# Side chain by side chain: a minibinder against a DUF4097 domain-containing protein

A phenylalanine stood out on this DUF4097 domain-containing protein, amid strands rich in threonine and serine and dotted with charged residues. The binder was a two-helix design of 65 residues. Nothing was measured experimentally: all structures and binding effects were computed.

Target sequence: MFFSKNEEDKAKLVNEVLSKDSFDKLNIELIDIDLKVESGNSFEIHYRGPLDEKPSVEFKNDGLEVKEPKVDRKHGKFWKKGFIEVNLVSHNDSGNLVVTVPDGHHLSEVKTTTVSGDTDIKNLIVDSLAVFVANGDINLNKGQYDEVKLTTTSGDIDLKKVAVRQGKVKLTSGDSKIEDSTVFDELKVSTTSGDNLVKDVKVAQYRLSTLSGDNSLFGKNGSTEKVNSANGEGTIILSTLSGDNTVK

Starting binder: MSSEEDKEREKELEEIMKSLDKLMDVFEKAKKKGKLGSDAFYKEIKKGMAEHAESLKKFLEASKK

A model of the two together, with the target as the first chain:
Amino acid sequence: MFFSKNEEDKAKLVNEVLSKDSFDKLNIELIDIDLKVESGNSFEIHYRGPLDEKPSVEFKNDGLEVKEPKVDRKHGKFWKKGFIEVNLVSHNDSGNLVVTVPDGHHLSEVKTTTVSGDTDIKNLIVDSLAVFVANGDINLNKGQYDEVKLTTTSGDIDLKKVAVRQGKVKLTSGDSKIEDSTVFDELKVSTTSGDNLVKDVKVAQYRLSTLSGDNSLFGKNGSTEKVNSANGEGTIILSTLSGDNTVK
Amino acid sequence: MSSEEDKEREKELEEIMKSLDKLMDVFEKAKKKGKLGSDAFYKEIKKGMAEHAESLKKFLEASKK
Repeated sequence: MFFSKNEEDKAKLVNEVLSKDSFDKLNIELIDIDLKVESGNSFEIHYRGPLDEKPSVEFKNDGLEVKEPKVDRKHGKFWKKGFIEVNLVSHNDSGNLVVTVPDGHHLSEVKTTTVSGDTDIKNLIVDSLAVFVANGDINLNKGQYDEVKLTTTSGDIDLKKVAVRQGKVKLTSGDSKIEDSTVFDELKVSTTSGDNLVKDVKVAQYRLSTLSGDNSLFGKNGSTEKVNSANGEGTIILSTLSGDNTVK
Repeated sequence: MSSEEDKEREKELEEIMKSLDKLMDVFEKAKKKGKLGSDAFYKEIKKGMAEHAESLKKFLEASKK
């Protein structure tokens, strides 16, 4: 057996339905579990991953709260040496959590916080969506959102085929992409280091700002502002300190 | 764990987002005043990045306890 101490510390893997309860508000707090929240046939929260990282589910504050437990030093994933972490913790060994709500179900609030892992949200109807990821990507595909607040400090944020009234998208290091989407009031994207791309989005106004990098607006390099009221009423604002802003 | 640790984690999360907003405000204000490239501007950007990095560090520490 050439697996040293690592096999003795490995947690059992489980594949469990954690809840079938209905909810209108959802609060999720994860550490290193990948998250998917999607529409489907019914309410379900399904976990696959290490038993000792299995999230708790609790109904309180008029909503469902899902929290990954903090693991002590025996489990120790965050405190192990880098080479051990590379060999033990792969994407295939990471936990994942899938939250399903009925198609067309209206959620008043969805708040998610993840330290390390991706968050994928598909085809929801949400009044207030707030997603924070320290290390990982945020992807929204389809759905209708009255207000969005998306933040990653290291990773990418992609929006595709979404309808948003207003929102803020913030990245420290990474790229944003918004494509084939609708913005009714205002969507502001702010990046410290990375590129912002908007493609196939019809809004009345664009504003682009970069400290160090290039702006390109419908093929015109250096162009930073365009107003076309025939494209609707919304505004998209792209700001980056270091990187490019492109609208096409 | 404790509700005090949960409150500290949430506080540092808010500080991460606030520090990003402050950093972008520094950029936009300097742009409006035509002061991009000044020593004062770069000093403020450097300070803002340091504040953001410190908030992220504290959030990670509060999350890993």

Each trial made two mutations in the current lead, so neither could be judged alone.

## Trial 1: R9Y and E28Q

The predicted affinity with R9Y and E28Q fell far short of the starting design's. No reliable complex emerged. In helix 1, R9 had formed a salt bridge with target E29 and lain against target T113, while E28 only grazed the target. Tyrosine cannot supply that charge pairing, which may explain the drop.

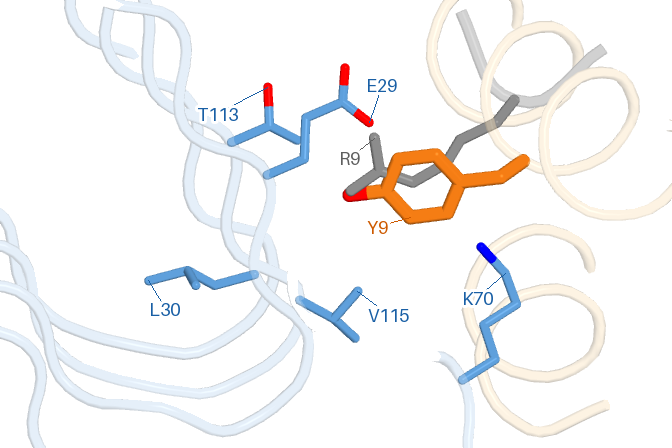
R9Y near target E29, L30 and T113, with the old side chain gray, the new one orange and target residues blue. Only one of the repeated predictions is pictured each time, with dashes for its possible hydrogen bonds; the text goes by what most predictions agree on, which may be fewer bonds.

## Trial 2: Y42F and F59S

Versus the current lead, the Y42F/F59S variant was predicted to be a much weaker binder. Its placement was uncertain. In helix 2, F59 had covered target T113, V115 and F132, whereas Y42 just brushed target L211. Serine is presumably too small and polar to cover that patch.

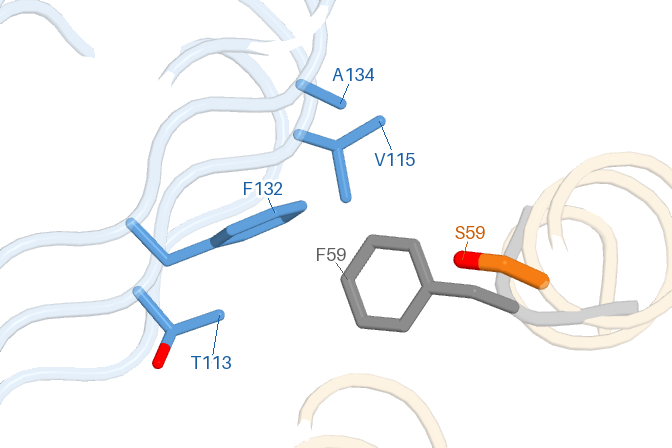
F59S, overlaid on the earlier pose, beside target T113, V115 and F132.

## Trial 3: I16T and F41L

The expected effect of I16T and F41L was much weaker binding. The variant could not be docked convincingly. I16 had rested on target F132, and F41 on target L211, so two hydrophobic contacts may have been weakened at once.

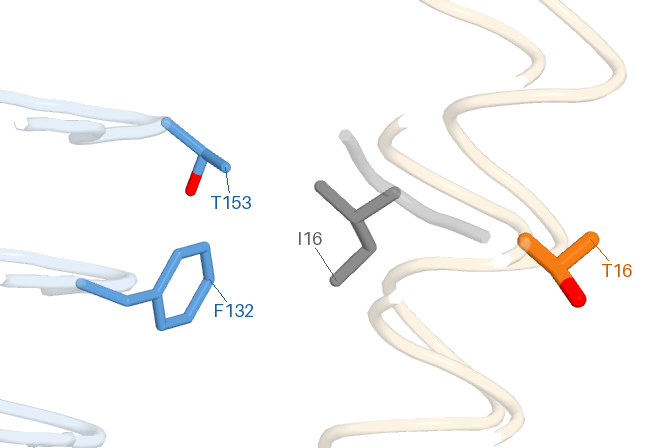
I16T, overlaid on the earlier pose, near target F132 and T153.

## Trial 4: L13R and L20F

The predicted affinity with L13R and L20F exceeded the current lead's. L20 had hardly reached the target, but F20 lay against target K170, L171, S190 and T192, apparently filling unused space. R13 kept leucine's contact with target F132, hydrogen-bonded to target T113 and leaned on target K111 despite their like charges. The binder's R9 also gained hydrogen bonds to the target backbone at L30 and T113. Both mutations were carried forward.

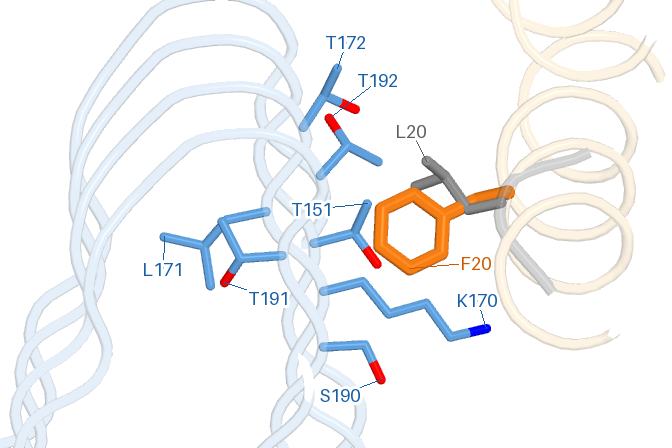
L20F among target K170, L171, S190 and T192.

## Trial 5: L36F and S63T

Against the new lead, the L36F/S63T variant was modelled as a far weaker binder. F36, in the binder's loop, met target L211 as leucine had, and T63 sat more fully against target V115. R9 lost its backbone hydrogen bonds and M24 left target S239. The extra bulk may have shifted the binder, though these contacts hardly explain so large a drop.

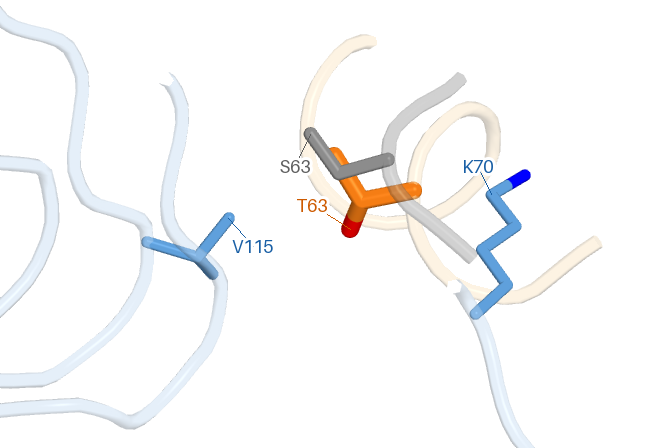
S63T beside target K70 and V115.

## Trial 6: M1D and F20K

M1D and F20K were expected to weaken binding greatly. No trustworthy pose was found. M1 had only skimmed target K60, so suspicion fell on K20, which replaced a well-packed ring with a positive charge near target K170.

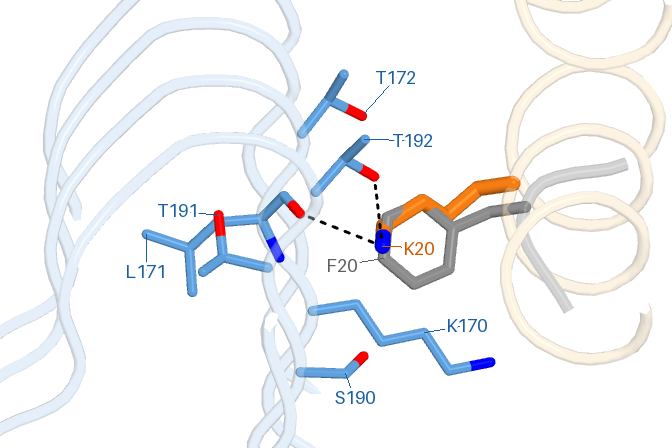
F20K near target K170, L171, S190 and T192.

## Trial 7: F20M and L56N

The computed affinity with F20M and L56N roughly equalled the current lead's. M20 kept target K170 and L171 and traded S190 and T192 for T151 and T172, suggesting that a flexible nonpolar chain could substitute for the ring. N56 largely gave up leucine's contact with target T153, perhaps offset by the binder's M17 reaching target F132 and T151. The lead was unchanged.

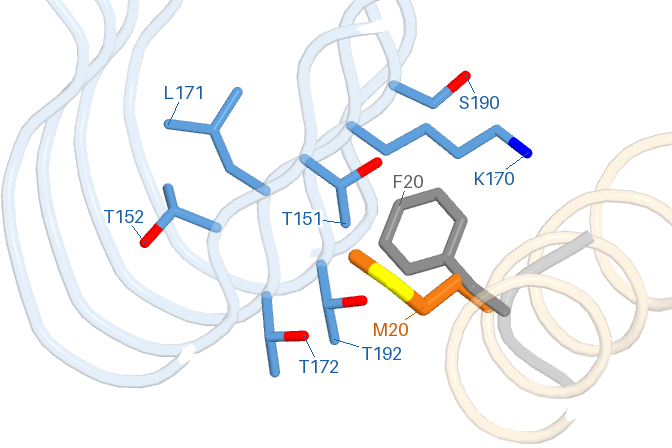
F20M among target T151, K170, L171 and T172.

## Trial 8: R13K and E28S

Compared with the current lead, the R13K/E28S variant was predicted to be about as good a binder. Like arginine, K13 touched target F132 and hydrogen-bonded to target T113. S28 lost glutamate's hydrogen bond to target S239, which therefore seemed dispensable. Neither mutation was kept.

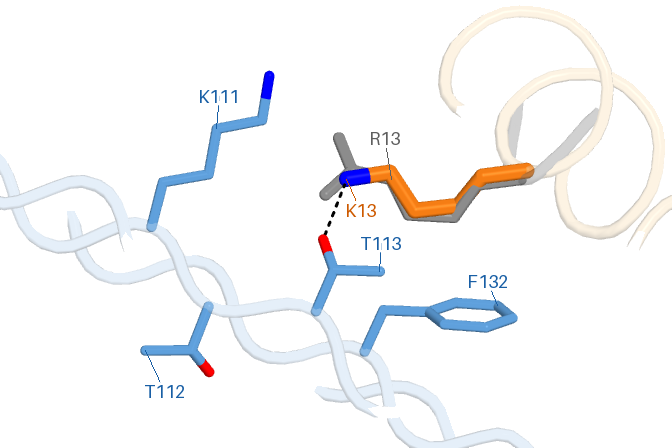
R13K beside target K111, T113 and F132.

## Trial 9: I16M and F41L

The predicted result of I16M and F41L was weaker binding. M16 stayed on target F132 and extended to T153, but L41 scarcely reached target L211. R9's backbone hydrogen bonds disappeared, as did R13's bond to target T113. F41L had also been in trial 3, hinting that leucine was too small there, although position 16 changed both times.

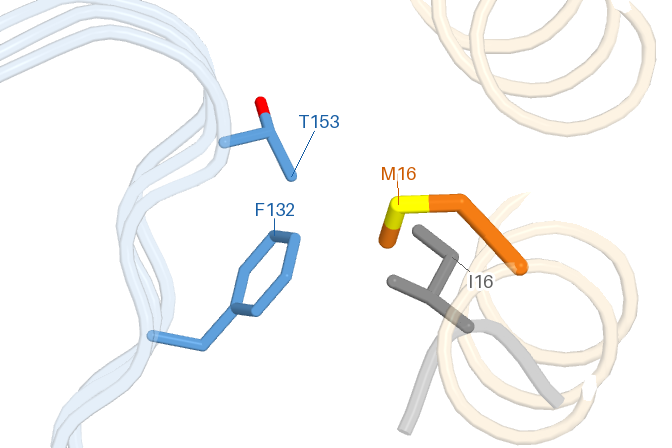
I16M beside target F132 and T153.

## Trial 10: F20Y and A62K

The modelled affinity with F20Y and A62K trailed the current lead's by a wide margin. Y20 added hydrogen bonds to target L171 and S190, and K62 kept alanine's backbone bond to target K70. However, R9 lost its backbone bonds and M24 left target S190. The hydroxyl may have been awkward to accommodate, or K62 may have been repelled by target K70.

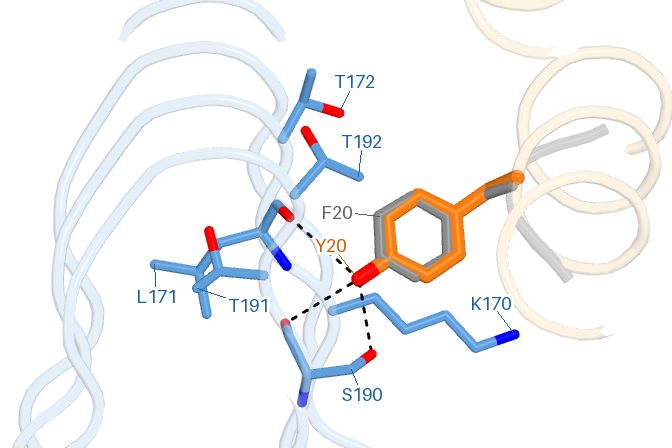
F20Y among target K170, L171, S190 and T192.

## Trial 11: E28L and F41Y

Versus the current lead, the E28L/F41Y variant was expected to be much the weaker binder. L28 could not hydrogen-bond to target S239, and the binder's K31 lost its bond to target S209. Y41 no longer held target L211. Since trial 8 had tolerated losing the S239 bond, the added hydroxyl at 41 was the likelier cause.

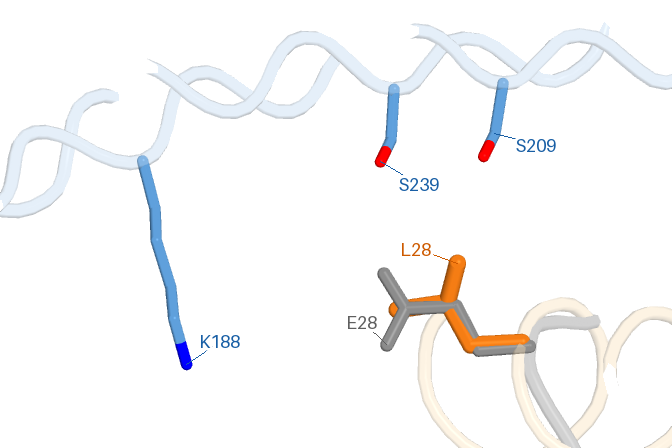
E28L near target K188, S209 and S239.

## Trial 12: E5L and A62M

E5L and A62M were predicted to make binding weaker. M62 retained the backbone bond to target K70, but L5 gave up glutamate's salt bridge to that lysine, and R9 lost its bond to target T113. Losing the charge pair could account for this, as could extra bulk at 62.

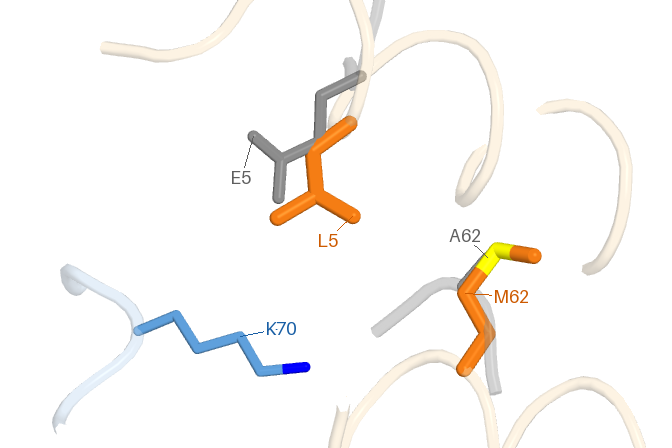
A62M and E5L around target K70.

## Trial 13: R13A and K31L

The predicted affinity with R13A and K31L fell below the current lead's. A13 still touched target F132 but no longer reached K111 or T113. L31 lost lysine's hydrogen bond to target S209, and R9's backbone bonds went too. Both positions had lost a hydrogen-bond donor, which plausibly mattered on these hydroxyl-rich strands.

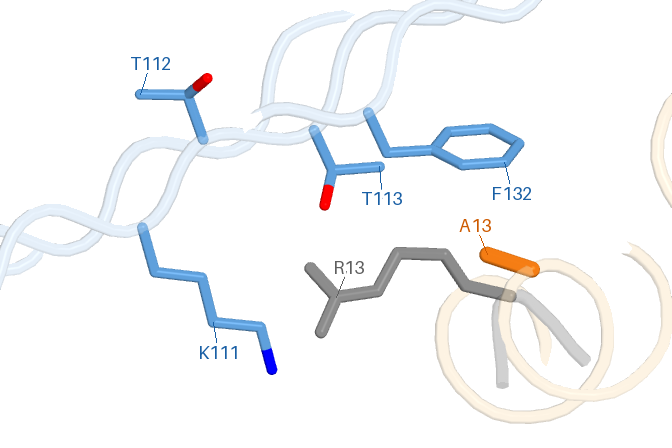
R13A near target K111, T113 and F132.

## Trial 14: R9F and E28I

Next to the current lead, the R9F/E28I variant was computed to be the weaker binder. F9 lay on target T113 and V115 but gave up the salt bridge to target E29 and both backbone hydrogen bonds. I28 only grazed target S239. As in trial 1, a ring seemed a poor substitute for arginine's polar tip.

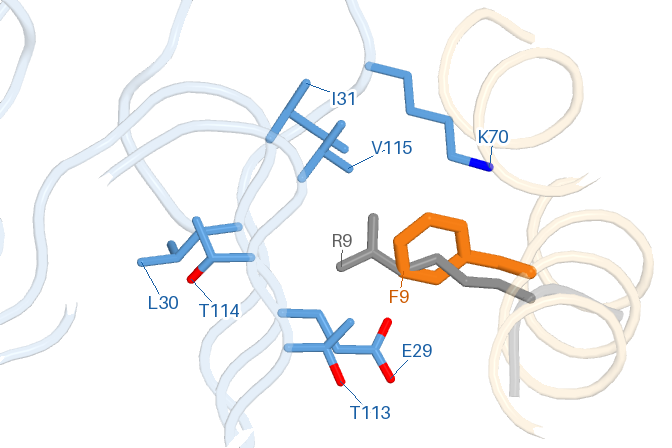
R9F near target E29, L30, T113 and V115.

## Trial 15: D6Y and I16V

The predicted effect of D6Y and I16V was stronger binding. Early in helix 1, D6 had formed a salt bridge with target K67. Y6 instead lay against target E29, K67 and K70 and hydrogen-bonded to the backbone of target E68. Long charged side chains have nonpolar stems, which probably suited the ring. The smaller V16 stayed on target F132, joined by the binder's M17. Both mutations were carried forward.

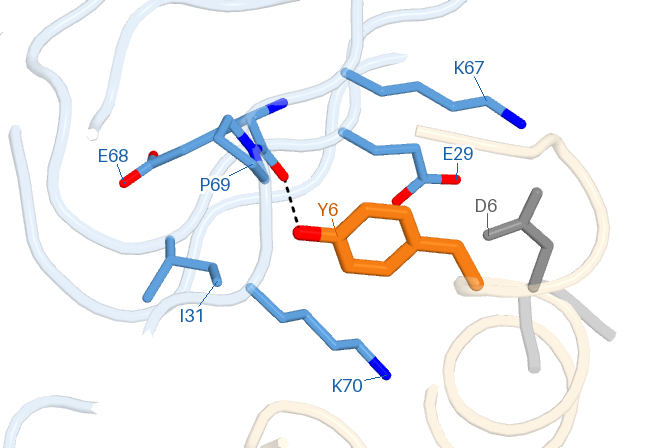
D6Y among target E29, K67, E68 and K70.

## Trial 16: E28D and K64L

The computed affinity with E28D and K64L about matched the new lead's. D28 exchanged the hydrogen bond to target S239 for a salt bridge with target K188. Near the binder's C-terminus, K64 had only brushed target K70, whereas L64 met target F78. Y6 slipped off target K70, perhaps cancelling any gain, and the lead stayed.

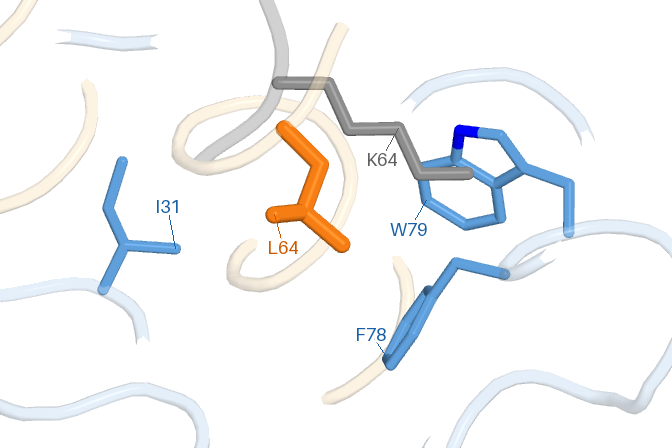
K64L near target I31, F78 and W79.

## What this target wants from a binder

The best design came from trial 15 and carried D6Y, L13R, I16V and L20F. It was predicted to bind far better than the start, with a confidently modelled interface.

Final binder: MSSEEYKEREKEREEVMKSFDKLMDVFEKAKKKGKLGSDAFYKEIKKGMAEHAESLKKFLEASKK

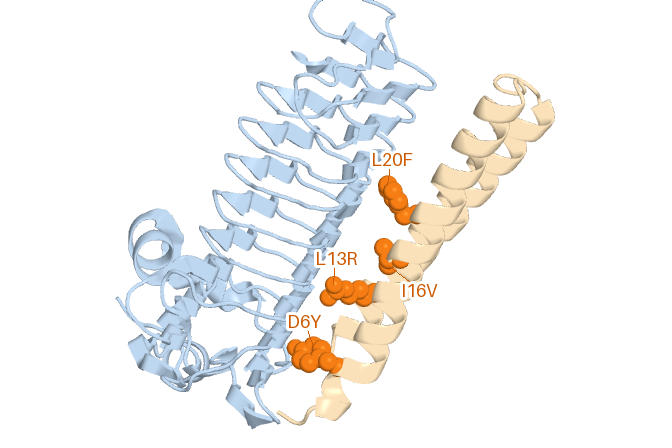
The final complex, with the target pale blue, the binder pale orange and side chains that differ from the start as orange spheres.

With mutations always paired, preferences at single positions remained inferences. The predictions favored nonpolar cover for target F132 from binder V16, M17 and F59, and phenylalanine or methionine at 20, against target K170 and L171. They also favored F41 on target L211, with untested M24 and F27 packing nearby around target L241.

At the charged end, they favored E5 by target K70, Y6 against target K67 and E68, arginine at 9 for target E29 and the neighboring backbone, and arginine or lysine at 13 for target T113. Position 28 tolerated serine or aspartate.

The predictions argued against rings at 9, lysine or tyrosine at 20, leucine or tyrosine at 41, serine at 59 and larger residues at 62. Extra contacts were no guarantee of improvement, and several variants predicted to bind less well had lost R9's hydrogen bonds to the target backbone.